# Editing a nanobody against Repressor

The target, Repressor: MTIDYSKLKGRIKEKYGSQQDFAKAIGLSEKIISDKLNNKSYWKQSDIDAATELLGIKKEDIGIYFFN

The starting nanobody, numbered sequentially along its chain: QVQLVESGGGLVQAGGSLRLSCAASGFTSSYYAMAWFRRAPGKEREFVAAISGRGGSTYYADSVKGRFTISRDHAKNTVSLQMNSLRPEDTAVYYCAAGGNYPPPPSEPEEYDYWGQGTRVTVSA

In silico complex, binder last:
Amino acid sequence: MTIDYSKLKGRIKEKYGSQQDFAKAIGLSEKIISDKLNNKSYWKQSDIDAATELLGIKKEDIGIYFFN
Amino acid sequence: QVQLVESGGGLVQAGGSLRLSCAASGFTSSYYAMAWFRRAPGKEREFVAAISGRGGSTYYADSVKGRFTISRDHAKNTVSLQMNSLRPEDTAVYYCAAGGNYPPPPSEPEEYDYWGQGTRVTVSA
Repeated sequence: MTIDYSKLKGRIKEKYGSQQDFAKAIGLSEKIISDKLNNKSYWKQSDIDAATELLGIKKEDIGIYFFN
Repeated sequence: QVQLVESGGGLVQAGGSLRLSCAASGFTSSYYAMAWFRRAPGKEREFVAAISGRGGSTYYADSVKGRFTISRDHAKNTVSLQMNSLRPEDTAVYYCAAGGNYPPPPSEPEEYDYWGQGTRVTVSA
């Protein structure tokens, strides 16, 4: 089942301007981030935790970004 | 402050049953794939069972299929492993692990970033 990452992509652009800059901040390659955002791979819990912190996403809102 | 705490291990005779429990804190475990792995002395971690997030599909290693049942209690934020018809080869330290937003839970331990301390299960002949 695929996840709609539209809101996450929007938040990345808002906070970092690009997926490349977000990838640098989280310590992953841009290809890894792109693959996750295009449902070619999935997010480990540790990566969700890191992304949530970097993007200022509240814990109660993670469902909107990563589990819709 | 993600924590996973296993309990329910112990000594049991072959043919007996044990129920392991994994209490999760610091996150809502129902979003995530959750798994049990085990490590026998001198061996690497071996996949035992997993339960997917959301839909709750269950997955088992061939060696435990039909004997073990994984389940999740959303209200208690716990994952359990009911182990029936235990055999001496089931002797191991059992670990609870939390995965990501995977639809099918992976059987590779490298895909799980959070681990409990383990609970020891000893099955005597």

Every structure and outcome here was computed, and none was measured in the lab.

## F27Y and N101F

Bearing F27Y and N101F, the binder was predicted to bind less strongly than the starting design, which remained the incumbent. In CDR1, Phe27 had rested against target Gln45. In CDR3, Asn101 had nestled among target Ile3, Trp43, Ile48 and Phe67, hydrogen-bonding to Tyr5 and the backbones of Trp43 and Phe66. The mutant could not be placed reliably. A phenyl ring cannot replace an amide's hydrogen bonds, so I suspected N101F, though neither edit was isolated.

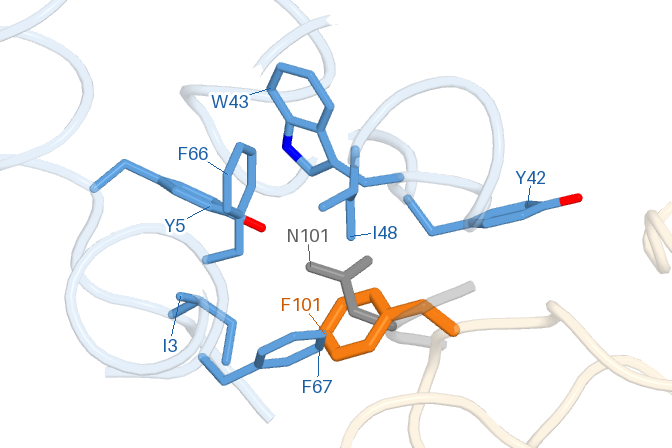
N101F near target Tyr5, Trp43 and Phe67, with the old side chain gray, the new one orange and target residues blue. In every panel, a dashed line is a polar contact in that particular model; the text follows the consensus of the predictions, so the two can differ.

## G100Y, N101Q and E111R

The sequence containing G100Y, N101Q and E111R bound more loosely in the prediction and was dropped. Binder Gly100 had skimmed target Trp43, Lys44 and Gln45, while Glu111 had grazed that same lysine. No dependable arrangement emerged. Glutamine may have carried the amide past its partners, tyrosine may have crowded the loop, or arginine may have repelled the lysine.

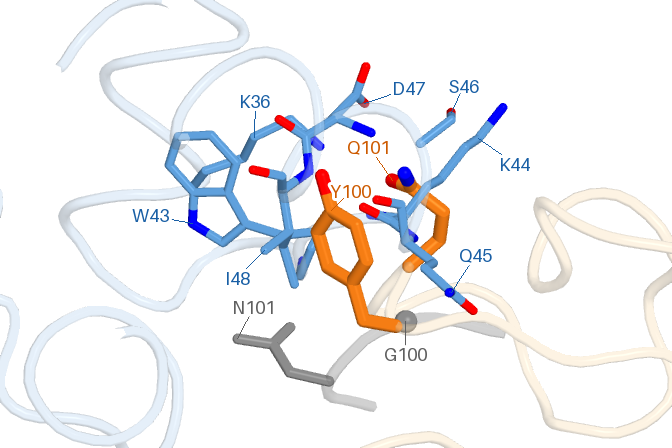
N101Q and G100Y on the incumbent's pose, beside target Trp43, Lys44 and Gln45.

## Y31E

Y31E appeared detrimental to predicted binding and was not kept. Tyr31 of CDR1 had lain against target Ile62, Gly63 and Phe67, and the mutant's position was uncertain. That largely nonpolar patch probably suited an aromatic ring better than a carboxylate, which is costly to pull out of water.

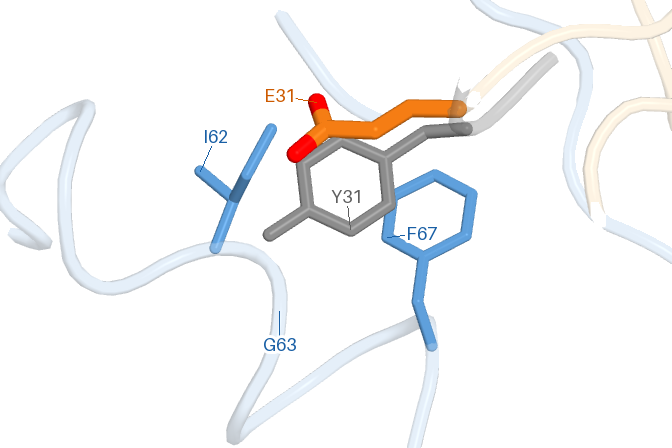
Y31E on the incumbent's pose, with target Ile62, Gly63 and Phe67.

## P104E, E111W and Y114N

For the mutant with P104E, E111W and Y114N, binding was expected to be stronger, and it became the incumbent. Binder Tyr114 had leaned on target Gln45 and hydrogen-bonded to Asp49, whereas the shorter asparagine hydrogen-bonded to Gln45. Binder Trp111 only brushed target Ser41 and Lys44, and position 104 made no lasting contact before or after. The new hydrogen bond may have helped, but the credit belonged to these CDR3 edits together.

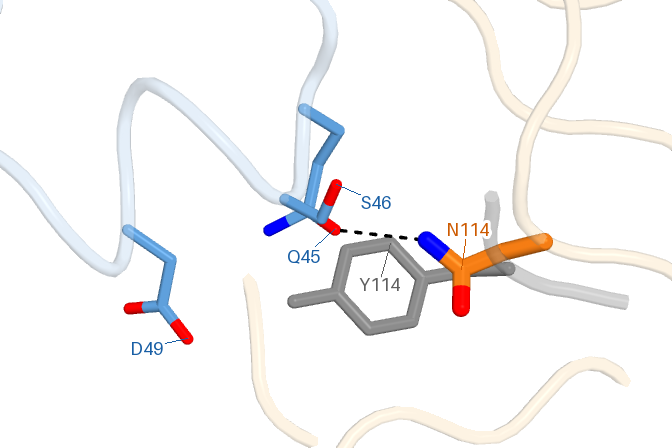
Y114N with target Gln45, Ser46 and Asp49.

## N101P

Versus the incumbent, the N101P mutant was predicted to be much the weaker binder, and it was discarded. It had no trustworthy placement. Proline lacks both the side-chain amide and the backbone NH, and it restricts the loop's shape, so it probably dismantled the bonding to target Tyr5, Trp43 and Phe66.

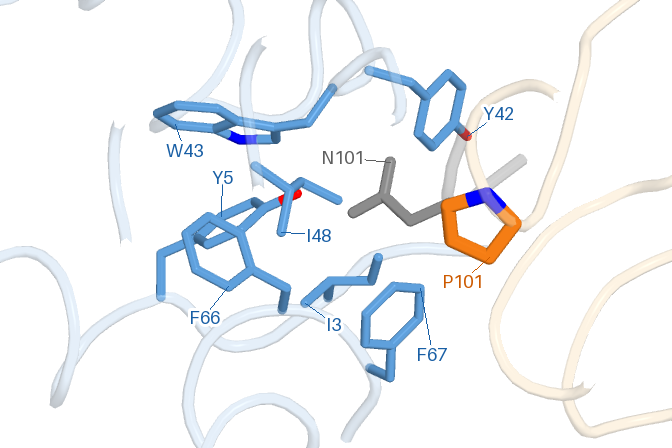
N101P on the incumbent's pose, among target Tyr5, Trp43 and Phe66.

## N101P, P105E and N114Y

Grafting N101P, P105E and N114Y onto the incumbent greatly loosened its modelled grip, and none was retained. Binder Pro105 had made no steady contact, while Asn114 had bonded to target Gln45. The new contacts could not be read with confidence, but proline at 101 had already caused a large loss by itself.

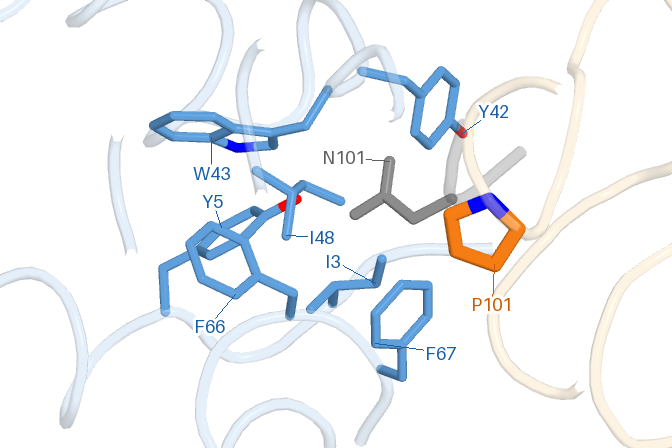
N101P on the incumbent's pose, near target Ile3, Ile48 and Phe67.

## N101V and W111D

Bearing N101V and W111D, the binder was predicted to bind far less strongly, so the incumbent stood. No clear binding mode was found. Valine could not supply the side-chain hydrogen bonds of binder Asn101, which seemed a likelier cause than losing the tryptophan's faint touch on target Ser41 and Lys44.

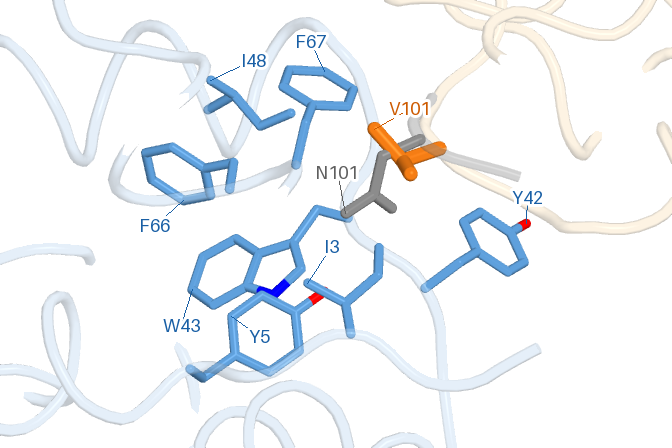
N101V with target Tyr5, Trp43 and Ile48.

## Y31W, G100D and Y102I

The sequence containing Y31W, G100D and Y102I was computed to bind far more loosely and was set aside. Binder Tyr31 had covered the patch around target Phe67, and binder Tyr102 had met target Tyr42. Both were reshaped, while a charge replaced a glycine lying close to the target. Without a credible complex, I could not separate these effects.

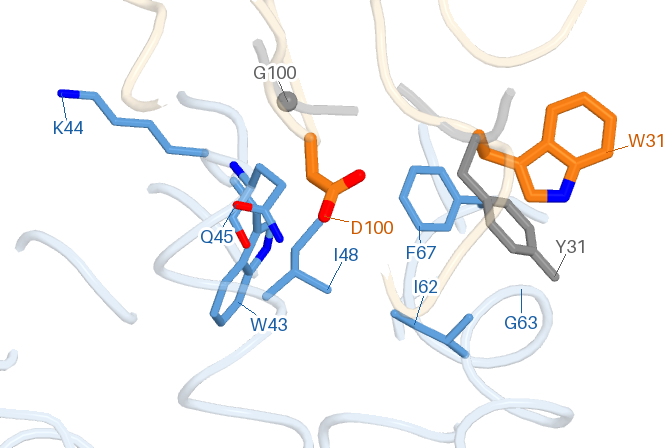
Y31W and G100D on the incumbent's pose, with target Trp43, Gln45, Ile62 and Phe67.

## S29F

S29F appeared beneficial to predicted binding and was carried forward. Neither serine nor phenylalanine at this CDR1 position touched the target consistently. Elsewhere, binder Trp111 settled against target Lys44, and a backbone hydrogen bond between binder Glu110 and that lysine disappeared. An indirect effect on loop shape was possible, but the contacts did not really explain the gain.

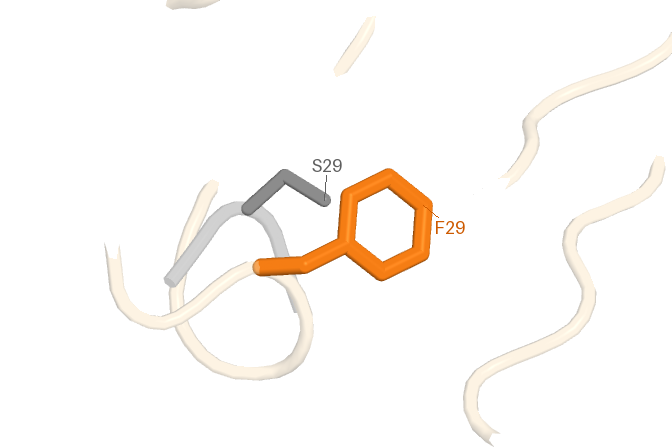
S29F, with no target residue near enough to draw.

## D113G

For the D113G mutant, binding was expected to be far weaker than the incumbent's, and the aspartate stayed. Binder Asp113 had sat against target Lys44 and Ser46, hydrogen-bonding to the serine's side chain and backbone. The mutant lacked a well-defined placement. Glycine probably removed a polar anchor, well suited to lying beside a lysine, and may also have slackened CDR3.

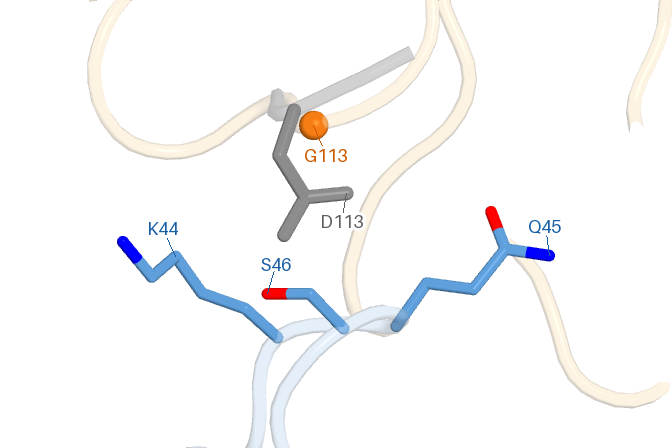
D113G on the incumbent's pose, beside target Lys44, Gln45 and Ser46.

## S107T

Versus the incumbent, the S107T mutant was predicted to be about as good a binder, and it was not adopted. Neither residue at this CDR3 position held a contact with the target, so the extra methyl group presumably had little to act on.

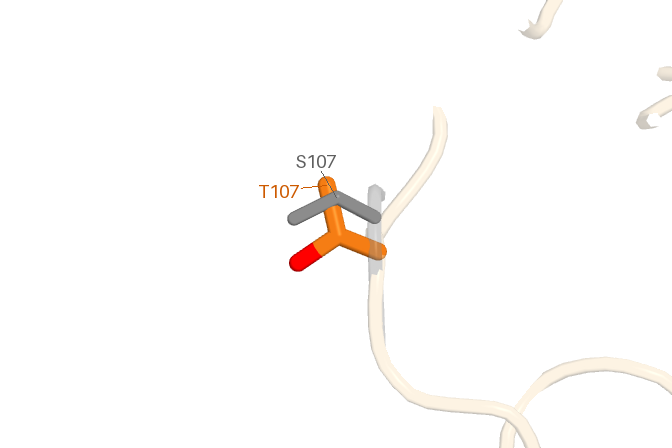
S107T, with no target residue within drawing range.

## Y32M, G99L and D113L

Grafting Y32M, G99L and D113L onto the incumbent sharply weakened its predicted hold, and the set was rejected. Binder Tyr32 had pressed against target Gln45, Ile48 and Phe67, and binder Gly99 had just reached Gln45. The mutant's orientation was unresolved. Losing the aspartate's bonds to target Ser46 might have sufficed, given D113G, though the other edits could have contributed.

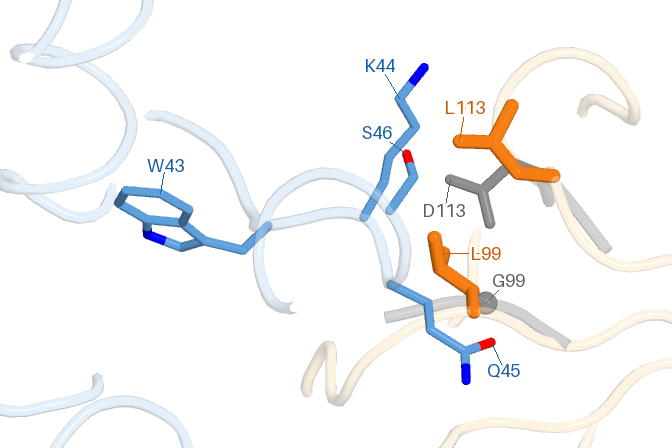
D113L and G99L on the incumbent's pose, with target Lys44, Gln45 and Ser46.

## A98Q and P103I

Bearing A98Q and P103I, the binder was predicted to bind more strongly and became the incumbent. Binder Gln98 lay against target Gln45, which alanine had hardly reached. Where proline had touched target Tyr42, binder Ile103 engaged target Met1, Thr2 and Ile3, and binder Pro106 now met the tyrosine. Binder Asn101 gave up its contacts with target Trp43. Wider coverage, including the target's largely nonpolar N-terminus, plausibly outweighed that loss, although neither edit was tested alone.

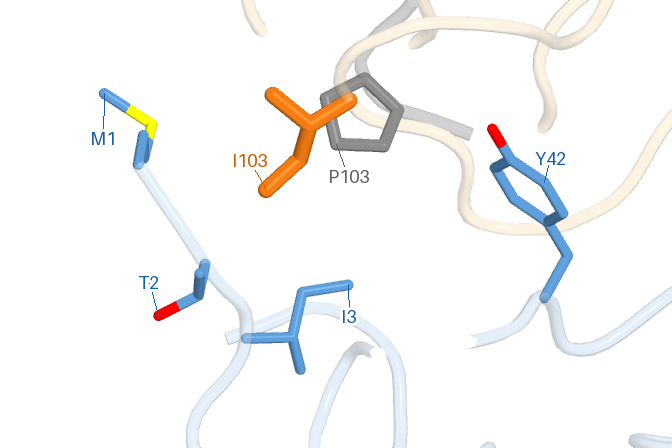
P103I with target Met1, Thr2, Ile3 and Tyr42.

## I103L, W111Q and N114S

The sequence containing I103L, W111Q and N114S bound more loosely as modelled and was not pursued. Leucine kept the N-terminal contacts and added target Tyr42, and binder Asn101 regained target Trp43. However, binder Trp111 had spanned target Tyr42 and Lys44, whereas glutamine merely grazed the lysine. Serine lost the hydrogen bond to target Gln45, and binder Pro106 left target Tyr42. These losses apparently exceeded the gains.

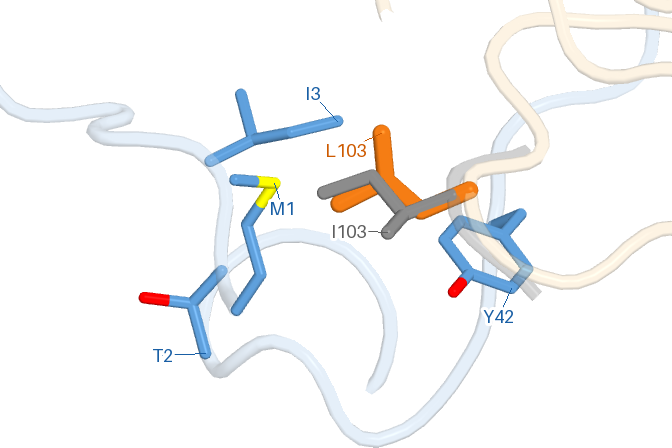
I103L beside target Met1, Thr2, Ile3 and Tyr42.

## Y32E, G99V and E110D

Together, Y32E, G99V and E110D appeared highly detrimental to computed binding, leaving the incumbent in place. No convincing complex formed in the prediction. Glutamate removed a ring that had rested on target Gln45 and Phe67, and valine added bulk near Gln45. Either seemed more suspect than shortening binder Glu110, which had only brushed target Lys44.

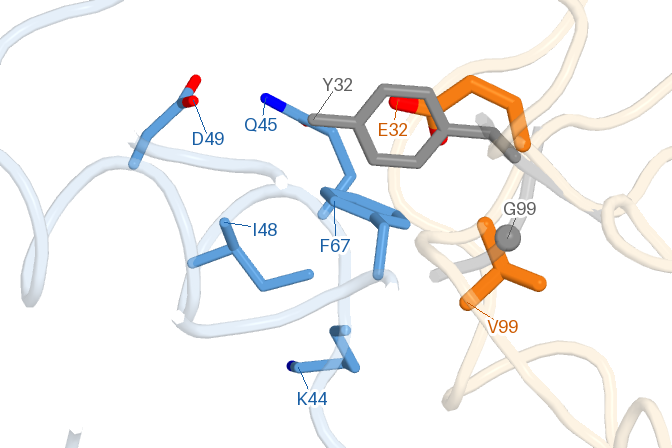
Y32E and G99V on the incumbent's pose, near target Gln45, Ile48 and Phe67.

## N101V and N114Y

For the mutant with N101V and N114Y, binding was expected to be far weaker, and neither edit was kept. Valine still touched target Ile48 and Phe67 and made a main-chain hydrogen bond with Trp43, but lost Ile3 and the bonds to Tyr5 and Phe66. Tyrosine traded the bond to target Gln45 for packing there and a bond to Asp49. New hydrogen bonds from binder Gln98 and Glu104 to target Gln45 and Tyr42, respectively, did not compensate. I read this mainly as the cost of losing the amide at 101, although the edits came together.

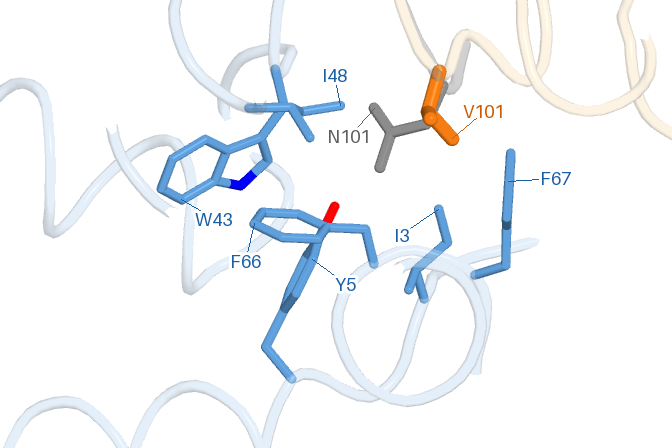
N101V among target Ile3, Tyr5, Ile48, Phe66 and Phe67.

## N101P, E104P and P106I

Versus the incumbent, the mutant with N101P, E104P and P106I was a far weaker binder in the prediction and was abandoned. Binder Pro106 had rested on target Tyr42, which binder Glu104 had lightly touched. The new interface was too uncertain to interpret, and the known penalty of N101P obscured whatever the other edits did.

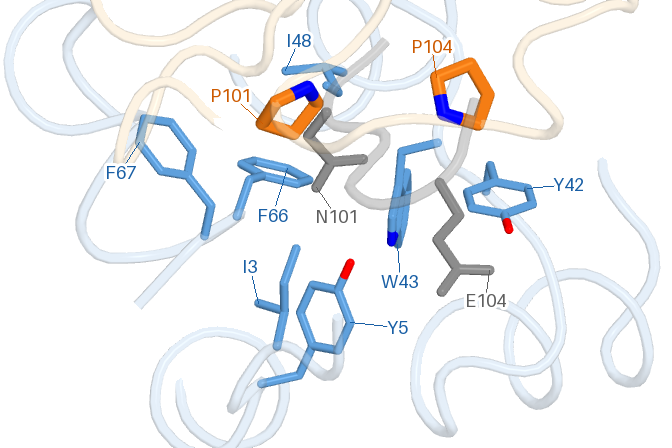
N101P and E104P with target Tyr5, Tyr42 and Trp43.

## G99Y and P106V

Grafting G99Y and P106V onto the incumbent greatly loosened its predicted grip, so both were dropped. The mutant could not be positioned with confidence. A large ring may not have fitted where glycine approached target Gln45, and valine may have relaxed the turn that held binder Pro106 against target Tyr42.

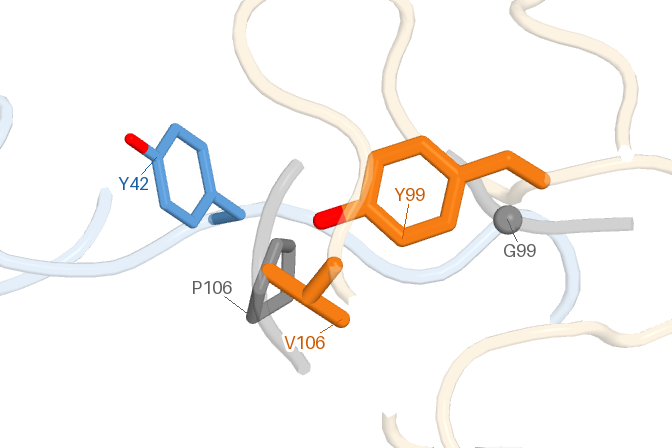
P106V and G99Y, shown with target Tyr42.

## Y102D

Bearing Y102D, the binder was predicted to bind far less strongly, and the tyrosine was retained. Aspartate still contacted target Tyr42, and binder Asn101 recovered its interactions with target Trp43, but binder Ile103 lost target Ile3. A small charged group was probably a poor substitute for aromatic packing, and it may have shifted the neighbouring residues.

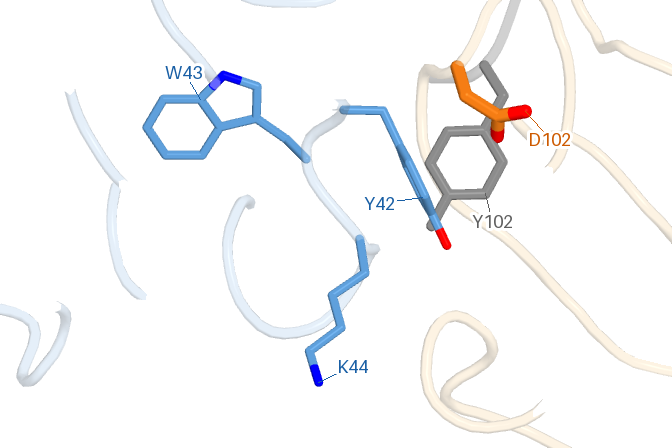
Y102D with target Tyr42, Trp43 and Lys44.

## The final design and what the target favored

The best design carried S29F, A98Q, P103I, P104E, E111W and Y114N. It was predicted to bind far better than the start, with a confidently modelled interface.

Its sequence: QVQLVESGGGLVQAGGSLRLSCAASGFTFSYYAMAWFRRAPGKEREFVAAISGRGGSTYYADSVKGRFTISRDHAKNTVSLQMNSLRPEDTAVYYCAQGGNYIEPPSEPEWYDNWGQGTRVTVSA

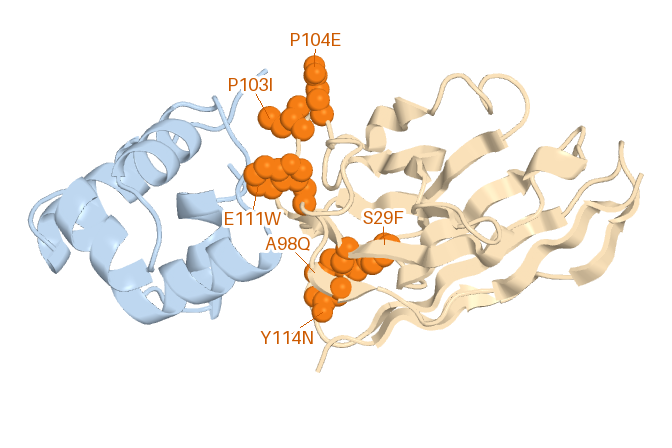
The final complex, with the target pale blue, the binder pale orange and side chains that differ from the start as orange spheres.

The predictions favored a binder with small polar anchors in CDR3. Asn101 offered an amide to target Tyr5 and the Phe66 backbone from within a nonpolar setting, and Asp113 bonded to target Ser46 and the adjoining backbone. Every mutant that replaced either fared worse, although only N101P and D113G were tested alone.

Around those anchors, the predictions favored aromatic and nonpolar side chains: binder Tyr31 and Tyr32 on target Phe67, binder Tyr102 and Pro106 on target Tyr42, binder Trp111 across target Tyr42 and Lys44, and binder Ile103 at the target's N-terminus. Target Gln45 accommodated amides at binder positions 98 and 114. Support for many of these came from combined edits, and the benefit of binder Phe29 remained unexplained.

The changes to avoid, by these predictions, were acidic residues in place of the contacting tyrosines, loss of either polar anchor, and probably any added bulk at binder Gly99 or Gly100, which were only ever changed alongside other positions.